Our target is a DUF7793 domain-containing protein from Cytophaga hutchinsonii, possibly just one domain of it. The site is a largely hydrophobic helical stretch, together with nearby loops and an arginine from another helix.

Here is the target sequence: MSKKYESECIKFYIEEGILYGIYLAPVLTLEVAQEVVKQRLLFAAGVTYPVLADIRNIKSVTSQARAFFAKPESNTFISAGALIVNNIFLETIGNIFIYLNKPSIPSRLFRNEQDAVKWLKTFL

We start from a three-helix minibinder of 68 residues: MMSPDARRAERLAQRLYDLMVSAIGDPTREQVEDVVDILFELAEVHRDDPELRRRLLSEAREILEEYR

Predicted starting complex, target first:
Amino acid sequence: MSKKYESECIKFYIEEGILYGIYLAPVLTLEVAQEVVKQRLLFAAGVTYPVLADIRNIKSVTSQARAFFAKPESNTFISAGALIVNNIFLETIGNIFIYLNKPSIPSRLFRNEQDAVKWLKTFL
Amino acid sequence: MMSPDARRAERLAQRLYDLMVSAIGDPTREQVEDVVDILFELAEVHRDDPELRRRLLSEAREILEEYR
Repeated sequence: MSKKYESECIKFYIEEGILYGIYLAPVLTLEVAQEVVKQRLLFAAGVTYPVLADIRNIKSVTSQARAFFAKPESNTFISAGALIVNNIFLETIGNIFIYLNKPSIPSRLFRNEQDAVKWLKTFL
Repeated sequence: MMSPDARRAERLAQRLYDLMVSAIGDPTREQVEDVVDILFELAEVHRDDPELRRRLLSEAREILEEYR
């Protein structure tokens, strides 16, 4: 039986070995970012997953939340990360940034969930 | 100690990240123009990597076309 978690800020579930994190909060503050990582770690219970992060509902990110997610600790127990975004501007510059900085986990932005899931399944 | 080109590339990448985050909703015309400028500068810094240079220039042109 698959488990689920939902708060005002985020929804987690696991489907076909992929951990989905659907962001519900419109503003990603430091407090939200800290809560999201905390709840993901509790939800994953020490198991490493490829993660799909749907960030299409986020309208803005504070500088403190941005700095928090830049820390490698925020990627604990993630084998690969796919971010779902809603425009080509974000997809393009985000994937260029990733190529140039080569983060510690395989990372990629997508504009549609089907492509992201296909990519994440290569890490199962 | 980093080379001047490596230090410039790092600053450009940081500016690109900052613009990506600030435009998470929808980019302004100014943000689009800034990103395009950064991509051209990165292409110059990476002149010795022709595949990366071609990709950076191609992406800059795609953004310009999309946000005309």

Every structure and every shift in binding we discuss is computed, and none has been checked by measurement. Each candidate carries one or more swaps in the binder and is compared with the parent, the best design up to that point.

## Candidate 1: positions 16 and 21

We begin in the binder's first helix with Leu16 to Phe and Val21 to Glu. The leucine rests on the target's Ile93 and Ile96, the valine on its Val61 and Arg66. If these swaps are made, the binder is predicted to bind worse. No reliable pose emerges. A crowded ring or a charge beside a hydrophobic patch could each be responsible.

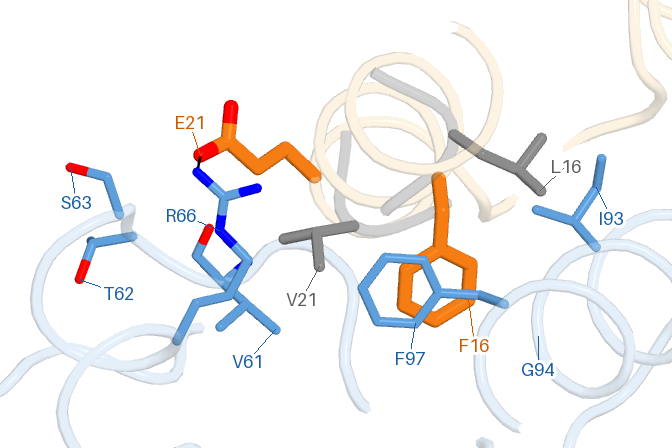
Leu16 to Phe and Val21 to Glu near target Val61, Arg66 and Ile93, with old side chains gray, new ones orange and target residues blue. Here and below, any dashes link polar atoms that lie close in one sampled model; the text follows the consensus of the predictions, so the two can differ.

## Candidate 2: position 24

Next is Ile24 to Met, in the binder loop that lies against target Ile58, Lys59, Ser60 and Val61. The modelled complex is likely no different in strength, so the parent stays. Methionine reaches target Ile55 but gives up Ser60 and Val61, apparently an even trade.

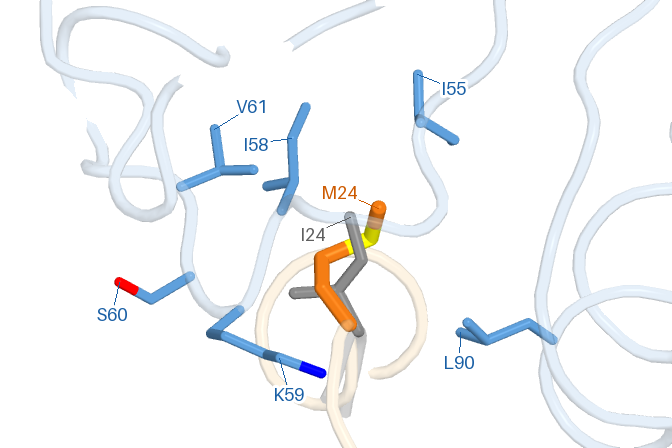
Ile24 to Met, with target Ile55, Ile58, Lys59, Ser60 and Val61.

## Candidate 3: positions 17 and 21

Now take Tyr17 to Arg with Val21 to Gln. The tyrosine lies against target Arg66 and Phe97, and the valine against Val61 and Arg66. The predicted verdict is an impaired binder, whose placement is uncertain. One arginine may repel the other, though we cannot separate that from the glutamine's effect.

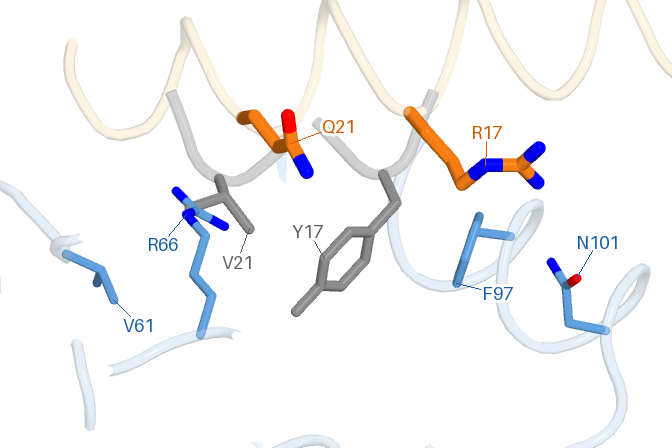
Tyr17 to Arg and Val21 to Gln, with target Val61, Arg66 and Phe97.

## Candidate 4: positions 13, 19, 23 and 52

Here we have Ala13 to Asp, Leu19 to Asn, Ala23 to Pro and Leu52 to Glu. On the target, Ala13 grazes Phe97 and Asn101, Leu19 grazes Ile93, Ala23 meets Phe89, and Leu52 covers Tyr99 and Leu100. Following these swaps, we expect the target to be bound far worse. No pose is trustworthy. Polar groups facing a greasy surface and a proline in the first helix are both plausible causes.

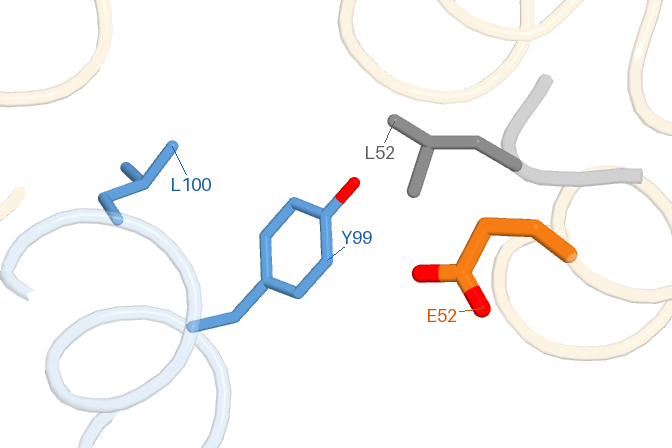
Leu52 to Glu, with target Tyr99 and Leu100.

## Candidate 5: positions 23, 25, 63 and 66

This one combines Ala23 to Asp, Gly25 to Tyr, Ile63 to Lys and Glu66 to Ile. The alanine and isoleucine share target Phe89, with the isoleucine also on Thr92. The glycine skims the target's loops, and the glutamate leans on its Ile88. The variant is predicted to bind far less tightly, and finds no dependable pose. Placing charges around target Phe89 may be costly, although no swap is isolated.

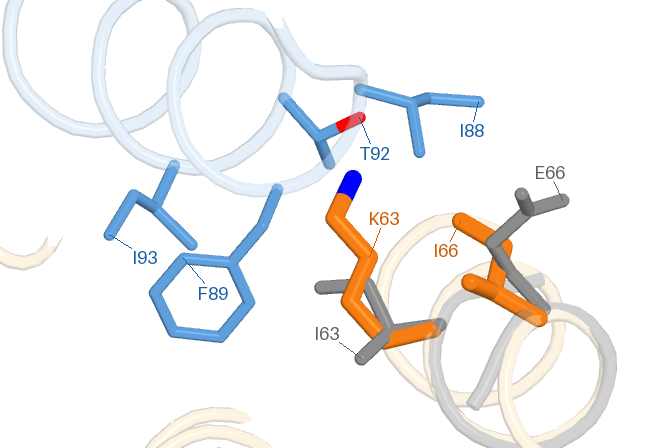
Ile63 to Lys and Glu66 to Ile, laid onto the parent's pose, with target Ile88, Phe89 and Thr92.

## Candidate 6: position 21

Consider Val21 to Ala alone, at the contact with target Val61 and Arg66. If we make this swap, the binder should bind about equally well in the model, and the parent stays. Alanine keeps Arg66 and lets go of Val61. That suggests the valine's extra bulk contributes little.

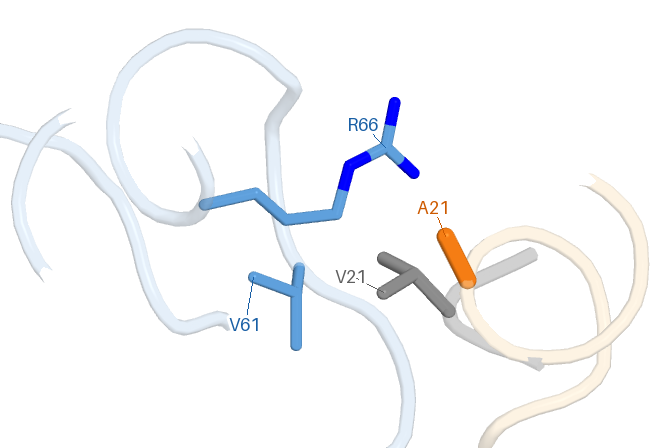
Val21 to Ala, with target Val61 and Arg66.

## Candidate 7: positions 14 and 17

We turn to Gln14 to Trp and Tyr17 to Leu. The glutamine has no lasting partner, while the tyrosine sits on target Arg66 and Phe97. The complex is predicted to be tighter, and this becomes the parent.

Leucine keeps both of the tyrosine's partners, tryptophan makes no steady contact, and binder Leu52 slips off target Leu100. The contacts do not explain the gain, and neither swap can claim it alone.

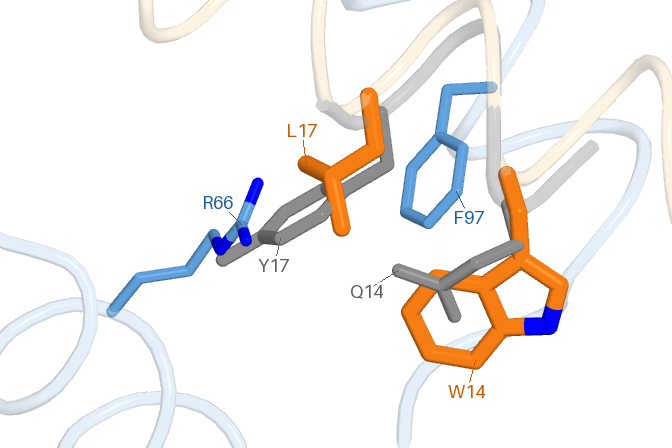
Tyr17 to Leu and Gln14 to Trp, with target Arg66 and Phe97.

## Candidate 8: positions 25 and 63

The swaps are Gly25 to Glu, in the loop brushing target Lys59, and Ile63 to Gln, which replaces a side chain resting on target Thr92. The computed verdict is an impaired binder.

Glutamate forms a salt bridge with target Lys59 and a backbone hydrogen bond to Asn87. But glutamine only grazes target Phe89, and packing is lost elsewhere, including binder Leu56 on target Ile96. The new polar bonds apparently do not repay that loss.

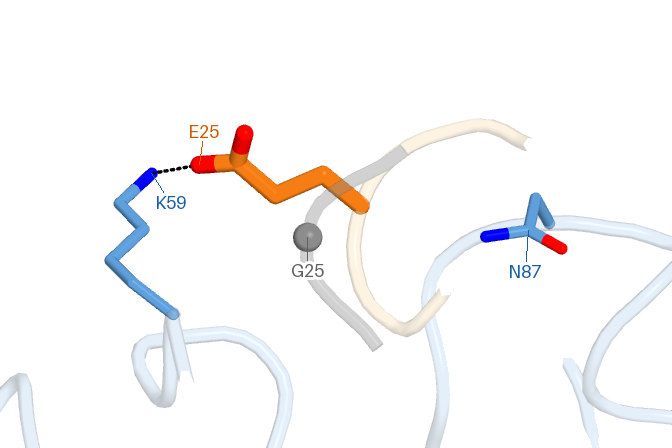
Gly25 to Glu, with target Lys59 and Asn87.

## Candidate 9: positions 20, 21, 55 and 62

Now come Met20 to Val, Val21 to Asp, Arg55 to Lys and Glu62 to Thr. The old residues touch target Ile93, Arg66, Tyr99 and Ile88 respectively, with Arg55 only grazing Tyr99 and Asn95. After these swaps, the target is predicted to be bound far worse, with no convincing pose. Valine's shorter reach at 20 or the charge at 21 might be responsible.

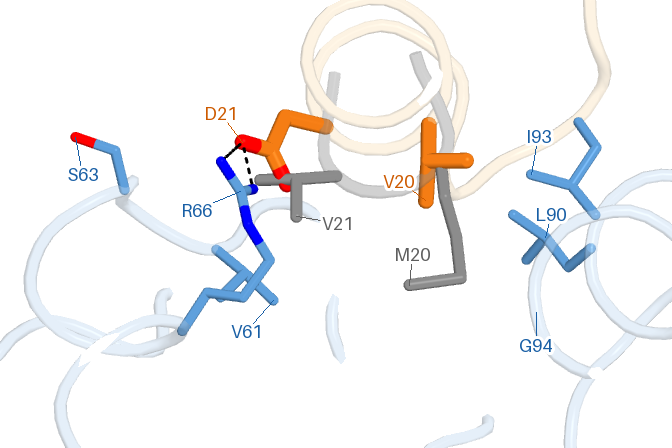
Met20 to Val and Val21 to Asp, with target Val61, Arg66, Leu90 and Ile93.

## Candidate 10: position 20

Take Met20 to Phe, where the methionine lies on target Ile93. This variant is predicted to bind far more tightly, and it becomes the parent.

The ring keeps target Ile93 and also reaches Val85, Leu90, Gly94 and Leu109. We can infer a hydrophobic pocket that methionine leaves underfilled and that a broad, rigid ring suits. Because the swap comes alone, the credit belongs to it.

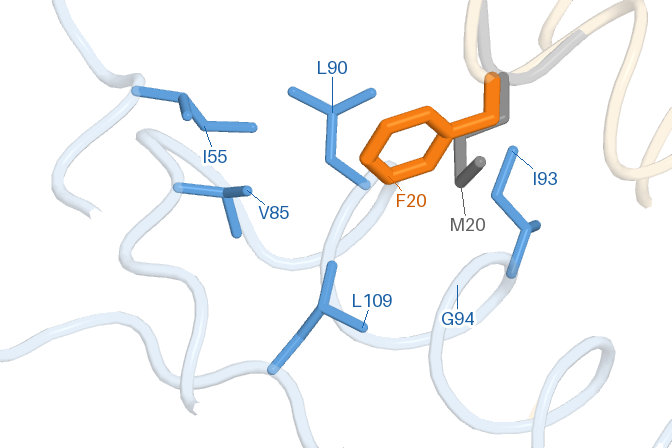
Met20 to Phe, with target Ile55, Val85, Leu90, Ile93, Gly94 and Leu109.

## Candidate 11: positions 16, 21, 39 and 42

We try Leu16 to Val, Val21 to Leu, Leu39 to Arg and Leu42 to Phe. On the target, Leu16 covers Ile93 and Ile96, Val21 meets Val61 and Arg66, Leu39 meets Ile96, and Leu42 meets Leu100. If all are made, predicted binding is far worse. The pose is unresolved. An arginine against target Ile96 is one suspect, but the changes in size may matter too.

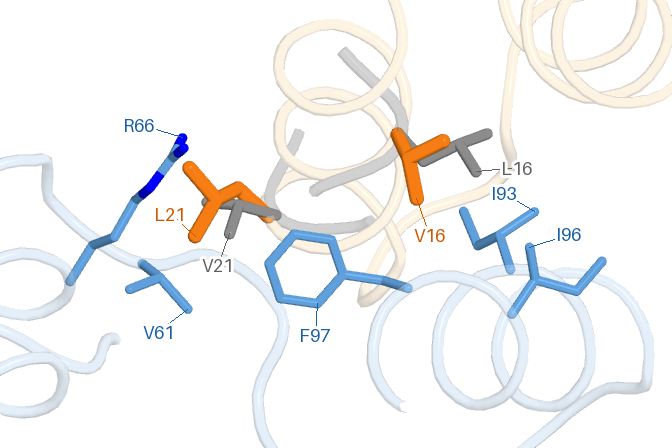
Leu16 to Val and Val21 to Leu, laid onto the parent's pose, with target Val61, Arg66, Ile93 and Ile96.

## Candidate 12: position 59

In the binder's third helix, Glu59 to Ala shortens a side chain lying on target Thr92. The modelled complex is likely tighter, and we carry the swap forward.

Alanine sits against target Ile96, while binder Leu52 regains target Leu100 and binder Arg55 settles on target Tyr99. Removing a charge from this hydrophobic face probably lets the helix seat more closely.

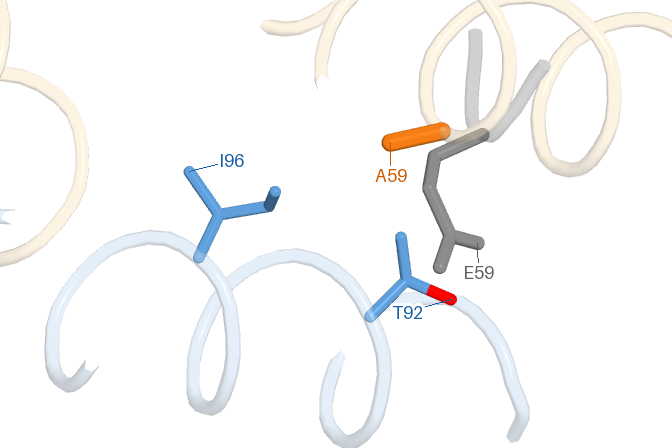
Glu59 to Ala, with target Thr92 and Ile96.

## Candidate 13: positions 35, 52, 56 and 66

Here are Val35 to Ala, Leu52 to Pro, Leu56 to Phe and Glu66 to Ala. On the target, Val35 touches Phe89 and Ile93, Leu52 touches Tyr99 and Leu100, Leu56 touches Ile96, and Glu66 touches Ile88. The predicted verdict is an improved binder, and all four swaps pass into the parent.

Binder Phe56 spans target Ile96, Tyr99 and Leu100. The smaller residues retreat: Pro52 keeps target Tyr99, Ala35 keeps Phe89, and Ala66 just brushes Ile88. Binder Ala13 also gains target Phe97. The ring may be taking over space that Leu52 vacates, but the gain belongs to the set.

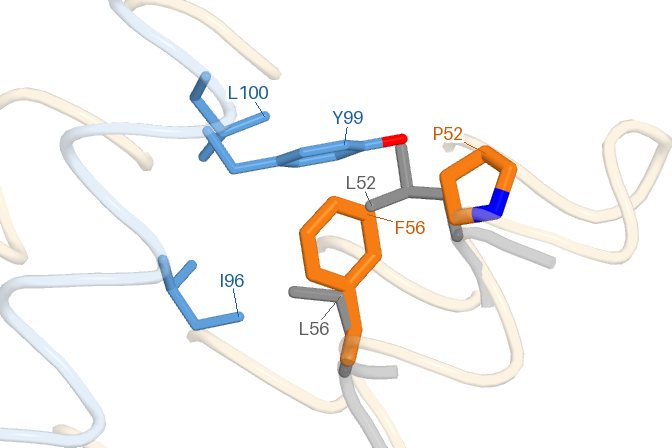
Leu56 to Phe and Leu52 to Pro, with target Ile96, Tyr99 and Leu100.

## Candidate 14: positions 19 and 39

Next are Leu19 to Ile and Leu39 to Phe. The first leucine skims target Ile93, and the second rests on target Ile96. Following these swaps, the target is expected to be bound about as well, so the parent stays.

Isoleucine packs against target Phe89 and Ile93, and phenylalanine against Thr92, Ile93 and Ile96. Meanwhile binder Phe20 loses target Val85, so the extra packing may be offset in the pocket.

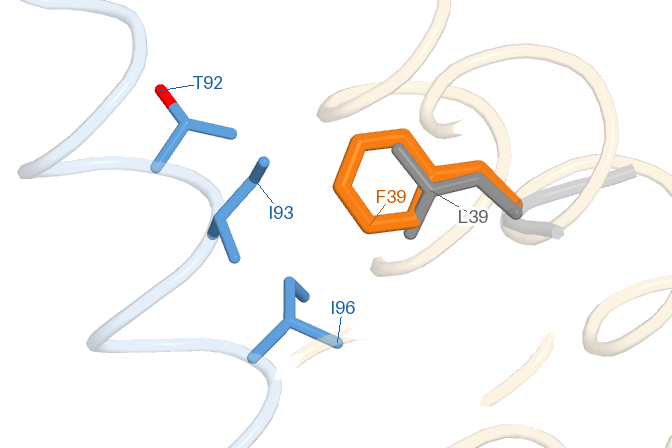
Leu39 to Phe, with target Thr92, Ile93 and Ile96.

## Candidate 15: position 16

Now consider Leu16 to Lys, where the leucine bridges target Ile93 and Ile96. This variant is predicted to bind far less tightly.

Lysine holds no steady contact, and the interface rearranges. Binder Ser22 gains hydrogen bonds to target Val61 and Arg66, but binder Ala13 leaves target Phe97 and Leu100, and binder Leu17 leaves Arg66. Burying a charge between the isoleucines is probably too costly.

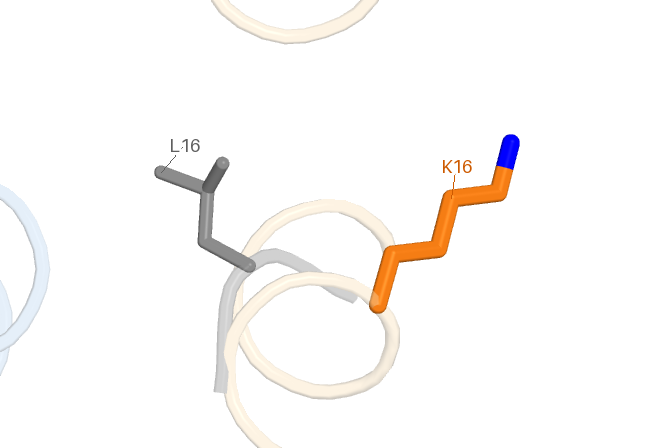
Leu16 to Lys, with the parent laid onto the candidate's pose.

## Candidate 16: position 17

Leu17 to Pro changes the first-helix residue lying on target Arg66 and Phe97. If it is made, we predict the binder will bind worse.

Proline keeps both partners, and although binder Ala13 loses target Phe97, binder Leu16 picks it up. The contacts say little here. Proline lacks a backbone hydrogen-bond donor, so strain in the helix is a reasonable guess.

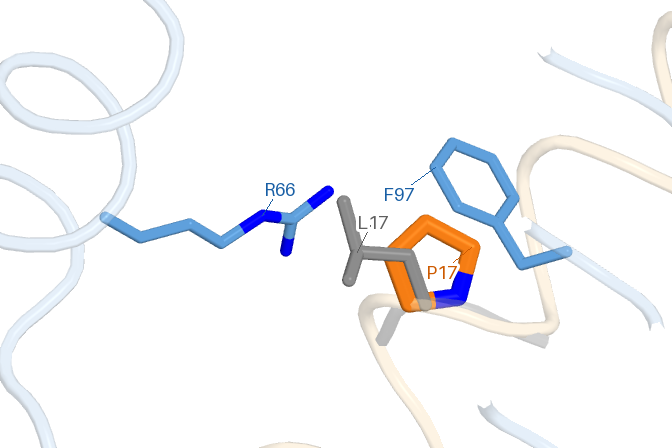
Leu17 to Pro, with target Arg66 and Phe97.

## Candidate 17: positions 13 and 18

We pair Ala13 to Ile with Asp18 to Trp. The alanine sits on target Phe97 and Leu100, and the aspartate forms a salt bridge with target Arg66. The modelled complex is likely looser.

Isoleucine keeps the alanine's partners, and tryptophan lies against Arg66 without the charge pairing. Binder Trp14, Phe20 and Ile24 lose target Phe97, Val85 and Ile58 respectively. The missing bridge, or bulk nudging the helix, could account for it.

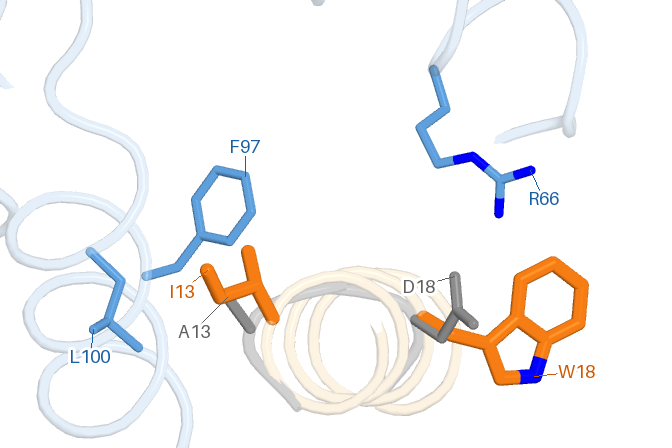
Ala13 to Ile and Asp18 to Trp, with target Arg66, Phe97 and Leu100.

## Candidate 18: positions 18, 42, 46 and 67

This candidate carries Asp18 to Ser, Leu42 to Ser, His46 to Phe and Tyr67 to Trp. The aspartate pairs with target Arg66, the leucine meets target Leu100, the histidine has no steady partner, and the tyrosine meets target Phe89. The predicted verdict is an impaired binder.

Phenylalanine reaches target Leu100, and tryptophan spreads over Asn87, Ile88 and Phe89. The serines barely reach their old partners, however, and binder Trp14 leaves target Phe97. The added rings seem not to make up for those losses.

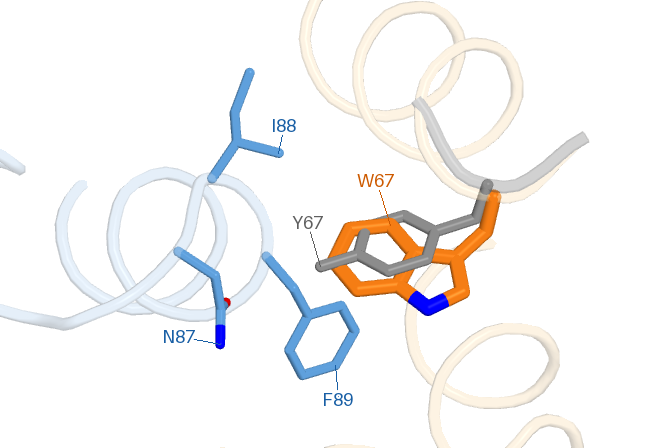
Tyr67 to Trp, with target Asn87, Ile88 and Phe89.

## What the predictions favor

The best design is candidate 13, predicted to bind far better than the start, with a confidently modelled interface. It carries Gln14 to Trp, Tyr17 to Leu, Met20 to Phe, Val35 to Ala, Leu52 to Pro, Leu56 to Phe, Glu59 to Ala and Glu66 to Ala.

Its sequence is: MMSPDARRAERLAWRLLDLFVSAIGDPTREQVEDAVDILFELAEVHRDDPEPRRRFLSAAREILEAYR

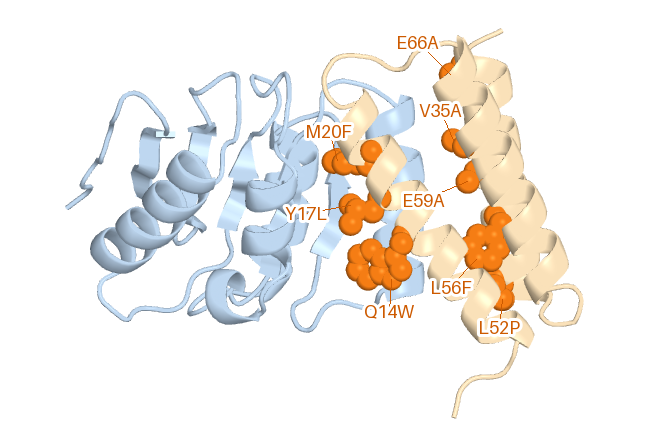
The whole final complex, with the target pale blue, the binder pale orange and side chains that differ from the start as orange spheres.

So what does this target want? The predictions favor a well-fitted hydrophobic face. The clearest evidence is for phenylalanine at binder position 20, in the pocket around target Leu90, Ile93 and Leu109. They also favor leucine at 16 over target Ile93 and Ile96, and a small, uncharged residue at 59. Leucine at 17 and phenylalanine at 56 help to cover the same target helix, though each is supported only as part of a group.

At the edges, the predictions lean toward keeping binder Asp18 opposite target Arg66, and nonpolar residues at 23 and 63 around target Phe89, again on evidence from combined swaps. Position 21 accepts valine or alanine, and 24 accepts isoleucine or methionine. They disfavor a charge at 16, proline at 17, and trading hydrophobic packing for polar bonds at the rim. Extra contacts alone do not ensure better predicted binding, so check what each swap displaces.